Substitutions in a minibinder against a universal stress protein

The target is a universal stress protein from Cystobacterineae, or possibly one domain of it.

Target sequence: MKKILVAVDGSGPSMVAARLALELARATGATLTAAYSVAPLVVPGEVAFPVMSDLLAAEQTRGQAVLEDVVKALGAPDVRTLLLSGSPAERLAEVATQDEYDLVVVGSRGRNAVARVLLGSVADRLMHICTRPVLVAR

Starting binder, 68 residues: MRLSVKYKGLRIEMEEFPNFTTVTIKFKDKEKVKYFNSTKEALKFVFDVIKRAKEYDFDVEEILEEFQ

The site centres on the target strand from V134 to A137 and the loops and helices around it. The binder's first strand pairs with this strand through backbone hydrogen bonds, and its first helix lies alongside. All structures and effects on binding here are a prediction model's estimates, not measurements.

Each mutant is made from the best design so far, the incumbent, and compared with it. Substitutions are carried forward only when a mutant becomes the new incumbent.

1. Binder Y7, on the first strand, rests against target R132 and P133. In which direction does Y7V push binding? Result: Sharply downward, by prediction, so the starting design remains the incumbent. No reliable bound arrangement emerges. Valine is probably too short to cover the arginine and proline as the tyrosine ring does.

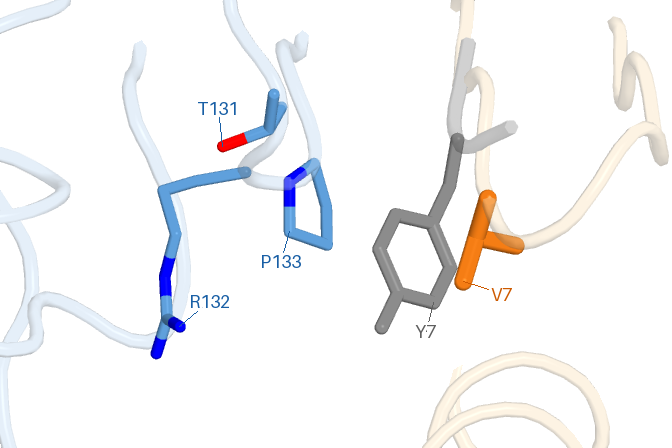
Y7V near target T131, R132 and P133, with the old side chain in gray, the new one in orange and target residues in blue. Here and below, any dashes link polar atoms that lie close in one sampled model; the text goes by what most predictions agree on, which may be fewer bonds.

2. Binder I50, on the first helix, sits against target P133. How does I50L change affinity for the target? Result: It is predicted to lower it greatly, and the binder cannot be placed with confidence. Leucine is as large and as hydrophobic as isoleucine, which suggests that the position of the branch matters here.

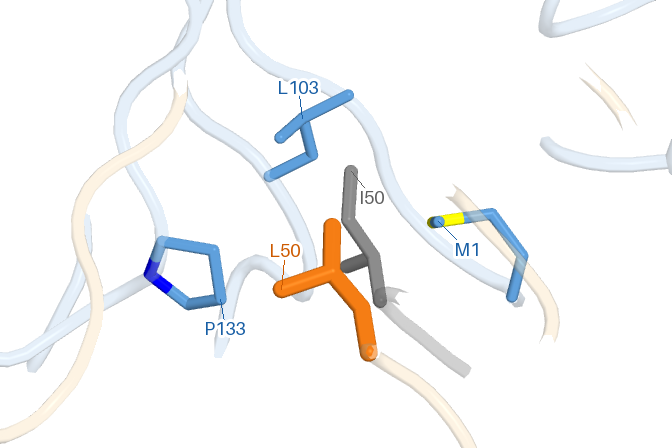
I50L with target M1, L103 and P133.

3. Assume V5L is introduced in the first strand, where the valine touches target L135. Is binding predicted to drop? Result: Yes, steeply. Leucine still meets L135, and binder L3 gains contact with target L20, so the contacts do not explain the loss. The space may simply suit a smaller side chain.

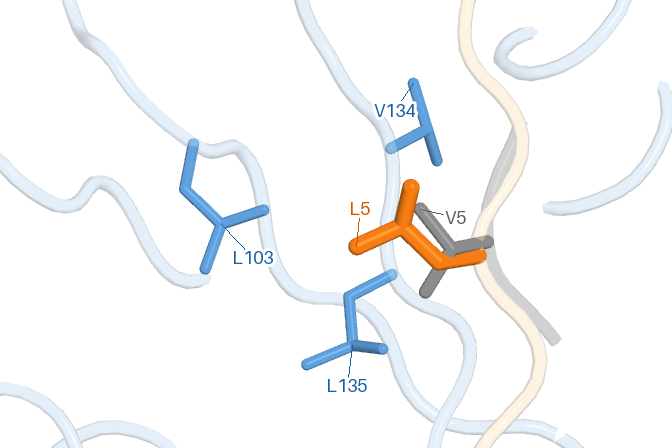
V5L beside target L103, V134 and L135.

4. On the binder's helix, F47 lies against target L24 and L135, and I50 against target P133. In which direction do F47Y and I50L together push binding? Result: Far downward in the prediction, with no dependable docking. I50L does similar damage alone, so this mutant says little about the tyrosine.

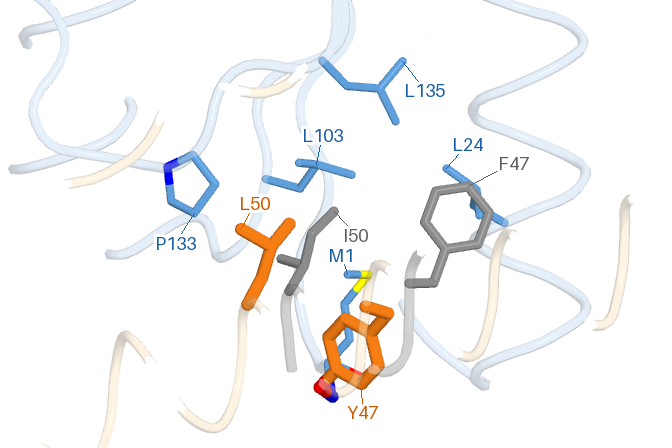
F47Y and I50L among target M1, L24, L103, P133 and L135.

5. Binder S4 pairs its backbone with that of target V136. How does S4D change affinity? Result: Predicted affinity stays about the same, and the incumbent is kept. Aspartate preserves the backbone bond and adds a salt bridge to target R138. The cost of drawing both charges out of water may cancel their attraction.

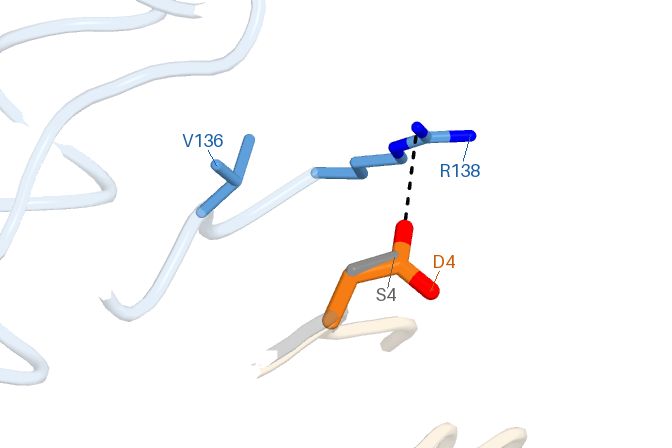
S4D with target V136 and R138.

6. Binder K6 leans on target M127, hydrogen-bonds to its backbone, and pairs backbone to backbone with target V134. Assume K6E is introduced. Is binding predicted to drop? Result: Yes, it is. Glutamate keeps the packing and the strand pairing but loses the hydrogen bond to M127. Its negative charge may be a poor match for the methionine and nearby backbone oxygens.

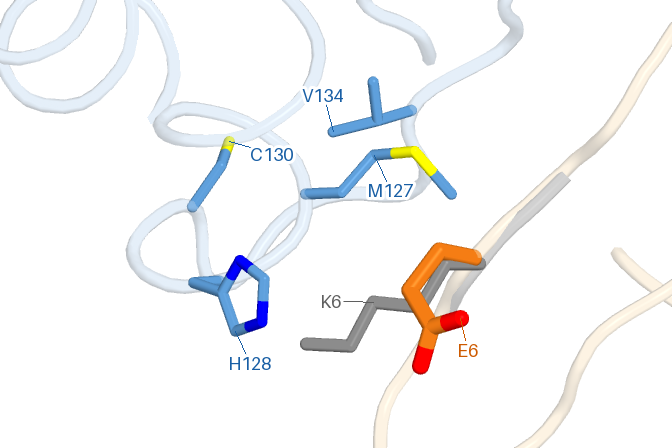
K6E near target M127, H128, C130 and V134.

7. Binder R2 touches target R138 and pairs with its backbone, bringing two positive charges close, while binder V5 meets target L135. In which direction do R2Q and V5I push binding? Result: Downward, as modelled. Both positions keep their contacts and the like-charge pairing disappears, so the contacts offer no explanation. Extra bulk at position 5 would fit with V5L, but neither substitution is tested alone.

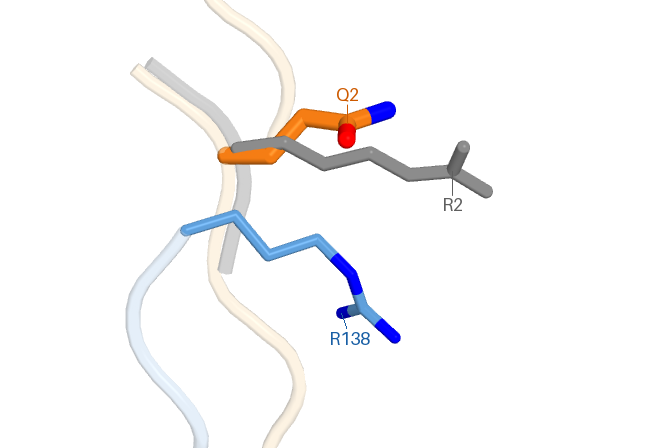
R2Q beside target R138.

8. Binder L3, on the first strand, nestles against target L135. How does L3G change affinity? Result: It is expected to lower it severely, and no convincing complex forms. Glycine removes the hydrophobic side chain and probably also loosens the strand that pairs with the target.

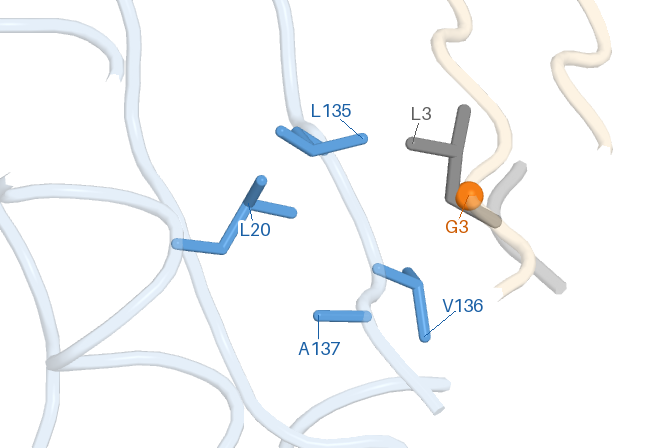
L3G with target L20, L135, V136 and A137.

9. Assume L43H is introduced in the helix, where the leucine only grazes target L20. Is binding predicted to drop? Result: Yes, by a wide margin. Histidine forms a hydrogen bond to target E23, but this apparently does not repay placing a polar ring beside a hydrophobic patch. The binder's own packing may suffer too.

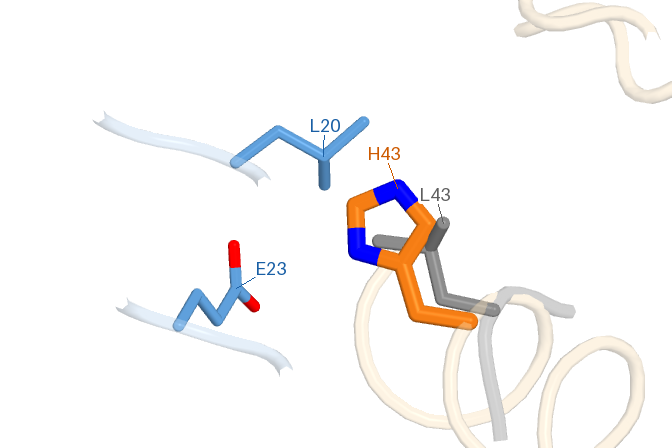
L43H near target L20 and E23.

10. Binder F47 contacts target L24 and L135. In which direction does F47Y alone push binding? Result: Downward, according to the prediction. The ring leaves both leucines and meets target M1 and T28 instead. The added hydroxyl may be hard to accommodate on this largely nonpolar surface.

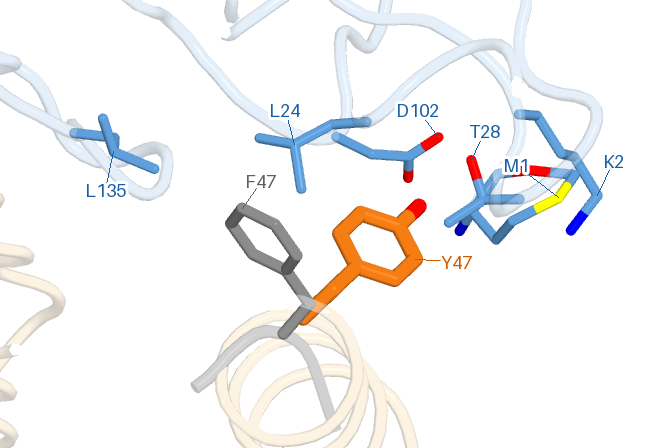
F47Y among target M1, L24, T28 and L135.

11. Binder S4 pairs with the backbone of target V136. Binder K54, on the helix, forms a salt bridge with target D102 and a hydrogen bond to its backbone, touches target P133, and lies near the like-charged target R132. How do S4V and K54P change affinity? Result: Computed affinity falls a long way. V4 keeps the pairing, but P54 only brushes D102, R132 and P133. Binder K6 loses its hydrogen bond to target M127, although binder L3 gains target L20 and A137, and binder I50 gains target L103. Proline removes the salt bridge and may distort the helix, but its share of the loss cannot be separated from valine's.

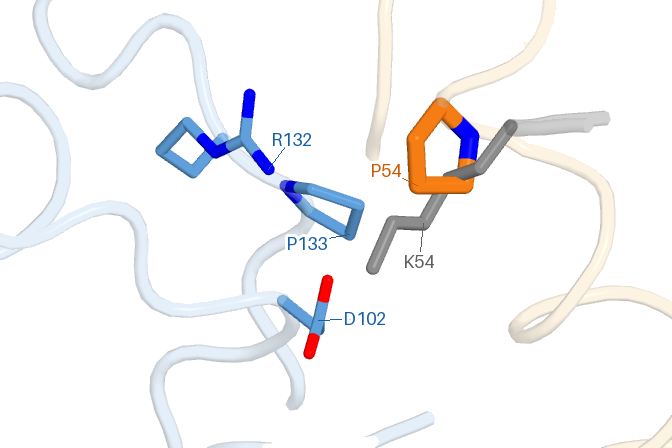
K54P with target D102, R132 and P133.

12. Assume Y7I replaces the ring that covers target R132 and P133. Is binding predicted to drop? Result: Yes, heavily, and the binder's placement becomes uncertain. Isoleucine does no better than valine, suggesting that hydrophobic character cannot stand in for the tyrosine's reach and flat face.

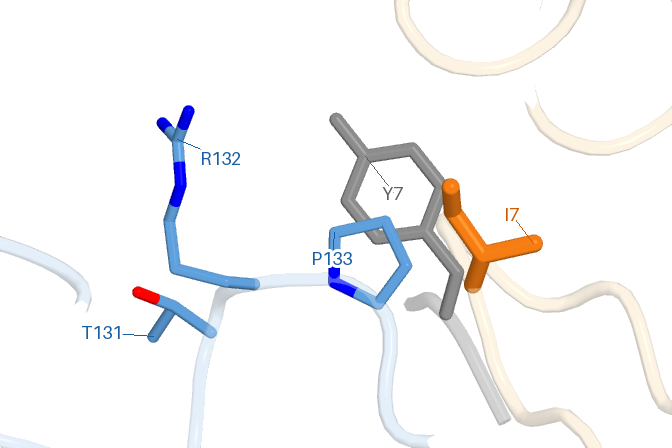
Y7I laid onto the earlier design's pose, near target T131, R132 and P133.

13. Binder K54 bonds to target D102 and rests on target P133. In which direction does K54A push binding? Result: Strongly downward, as computed. Alanine makes no lasting contact with the target. This single substitution points to the lysine's length, its charge, or both as important.

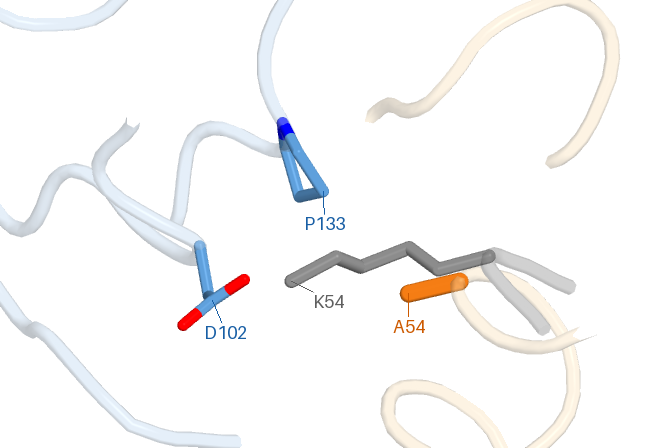
K54A beside target D102 and P133.

14. Binder F47 meets target L24 and L135, while binder K54 holds target D102 and P133. How do F47Y and K54A together change affinity? Result: They are predicted to lower it greatly, leaving no trustworthy bound position. Each is harmful alone, and together they probably weaken two of the helix's footholds.

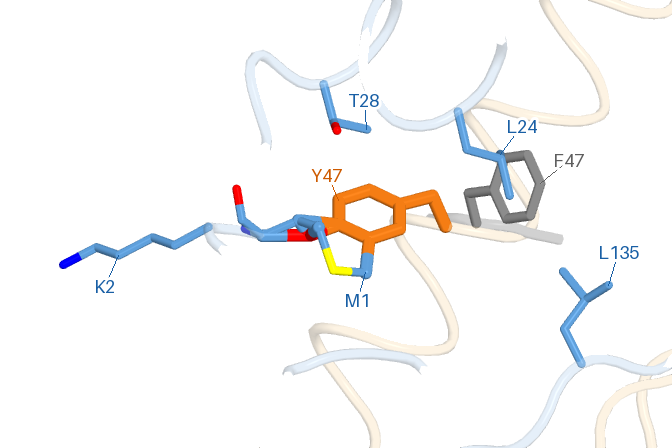
F47Y with target M1, K2, L24, T28 and L135.

15. Binder K6 engages target M127 and V134, and binder R11, on the second strand, just skims M127. Assume K6E and R11K are introduced. Is binding predicted to drop? Result: Yes, sharply. E6 again keeps its packing and pairing but lacks the hydrogen bond to M127. K11 has no stable target contact, and binder L3 picks up target L20. The loss exceeds that of K6E alone, so R11K seems to add harm in this setting, though its faint original contact hardly explains why.

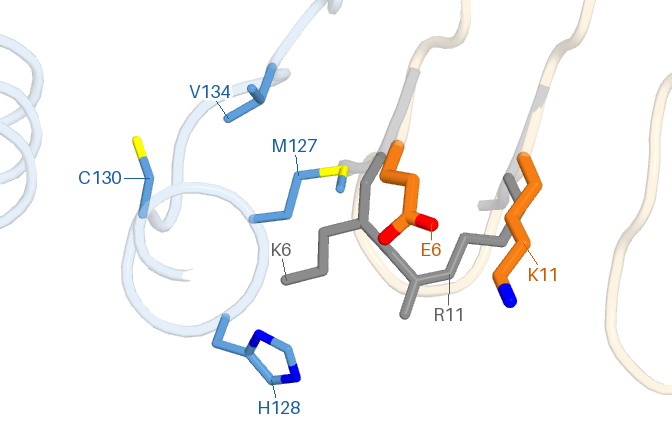
K6E and R11K near target M127, H128, C130 and V134.

16. Binder S4 pairs with target V136, and binder Y7 lies on target R132 and P133. In which direction do S4F and Y7L push binding? Result: Downward, in the model. The binder's strand slips by two residues, so that F4 pairs with target V134, and R2 with target V136 instead of R138. F4 lies against target M127 and V136, while L7 has no persistent contact. Binder M1 and L3 reach target L135 and P133 respectively, and binder V5 and K6 lose their hold on target L135 and M127. The shifted register probably fits less well, and either substitution could be the cause.

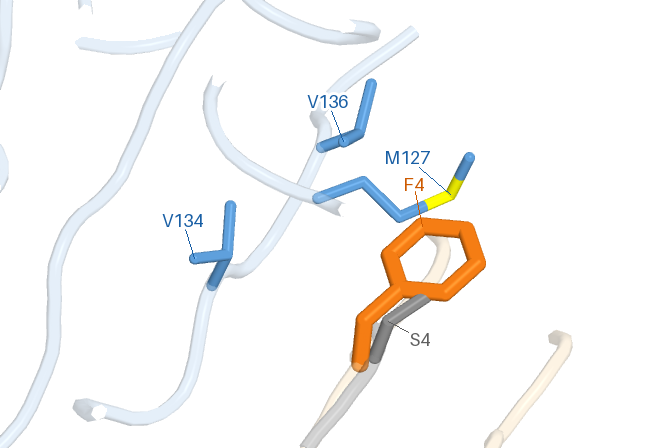
S4F with target M127, V134 and V136, the old binder laid onto the new pose.

17. Binder K54 reaches target D102 and P133. How does K54S change affinity? Result: Expected affinity falls steeply, and no well-defined complex appears. Serine is polar but short and uncharged, so, like alanine and proline, it presumably cannot replace the link to D102.

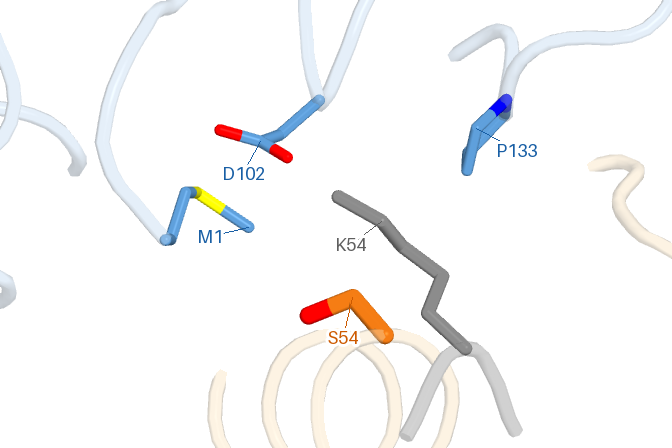
K54S near target M1, D102 and P133.

18. Assume L3F is introduced where the leucine touches target L135. Is binding predicted to drop? Result: No, it is predicted to rise, and this mutant becomes the incumbent. F3 spans target L135 and L20. Binder R2 no longer sits close to the charge of target R138, while binder K54 loses its packing on target D102 and its bond to that backbone but keeps the salt bridge. The larger ring probably fills the hydrophobic space between the target's strand and helix more fully.

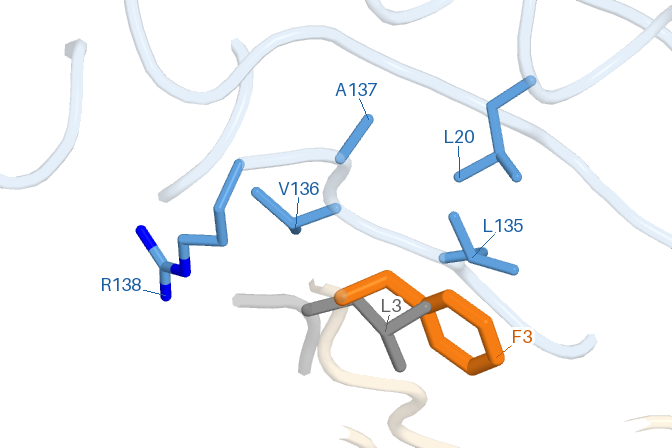
L3F among target L20, L135, V136, A137 and R138.

19. In the incumbent, now carrying L3F, K6 contacts target M127 and V134, while K40 on the helix makes no regular contact with the target. In which direction do K6Y and K40R push binding? Result: Upward, by prediction, and both are carried into the new incumbent. Y6 gives up the hydrogen bond to M127 but lies across target M127 and V136, still paired with V134. R40 stays clear of the target, and binder K54 regains its bond to the backbone of target D102. The ring's broader packing is a plausible reason, although a contribution from K40R cannot be excluded.

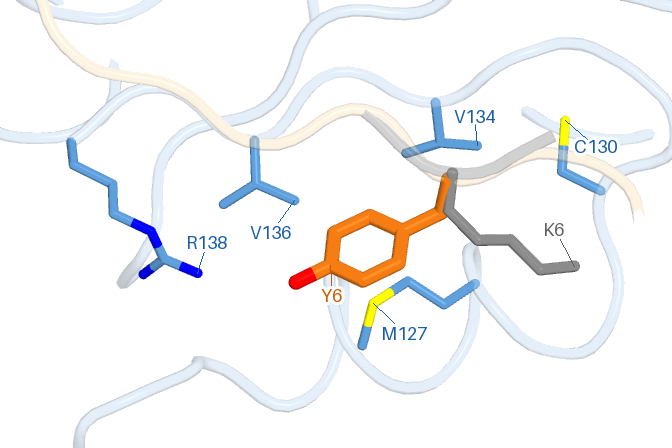
K6Y with target M127, C130, V134, V136 and R138.

The best design overall carries L3F, K6Y and K40R. It is predicted to bind far better than the starting design, and its interface is modelled with confidence.

Final binder: MRFSVYYKGLRIEMEEFPNFTTVTIKFKDKEKVKYFNSTREALKFVFDVIKRAKEYDFDVEEILEEFQ

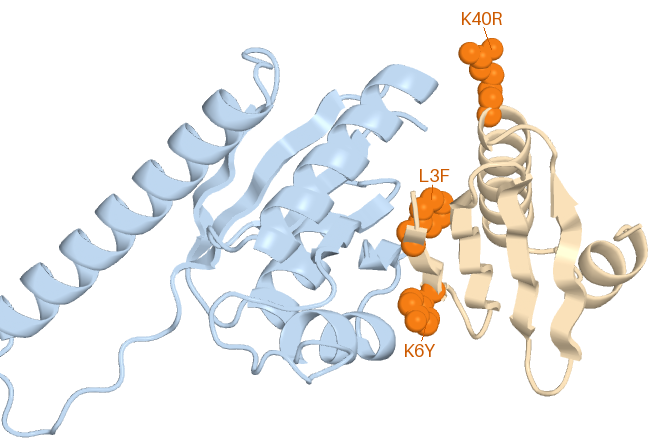
The whole final complex, with the target in pale blue, the binder in pale orange and the side chains that differ from the start as orange spheres.

What does this target want from a binder? The predictions favor a strand held in register, with binder positions 2, 4 and 6 bonded to the backbones of target R138, V136 and V134. Along that strand they favor phenylalanine at 3 for target L20 and L135, a compact valine at 5 for L135, and tyrosine at 7 for target R132 and P133. Tyrosine at 6, over target M127 and V136, also appears suitable, though it is seen only together with K40R.

On the helix, they favor leucine at 43 and phenylalanine at 47 near target L24, isoleucine at 50 against target P133, and a long, positive lysine at 54 for target D102.

They disfavor glycine at 3, leucine at 5 or 50, glutamate at 6, aliphatic replacements at 7, more polar side chains at 43 or 47, and short ones at 54. A new salt bridge or hydrogen bond is not enough by itself to improve predicted binding. The designs that fare best add aromatic cover to the target's hydrophobic patches while keeping the strand pairing and the salt bridge to target D102.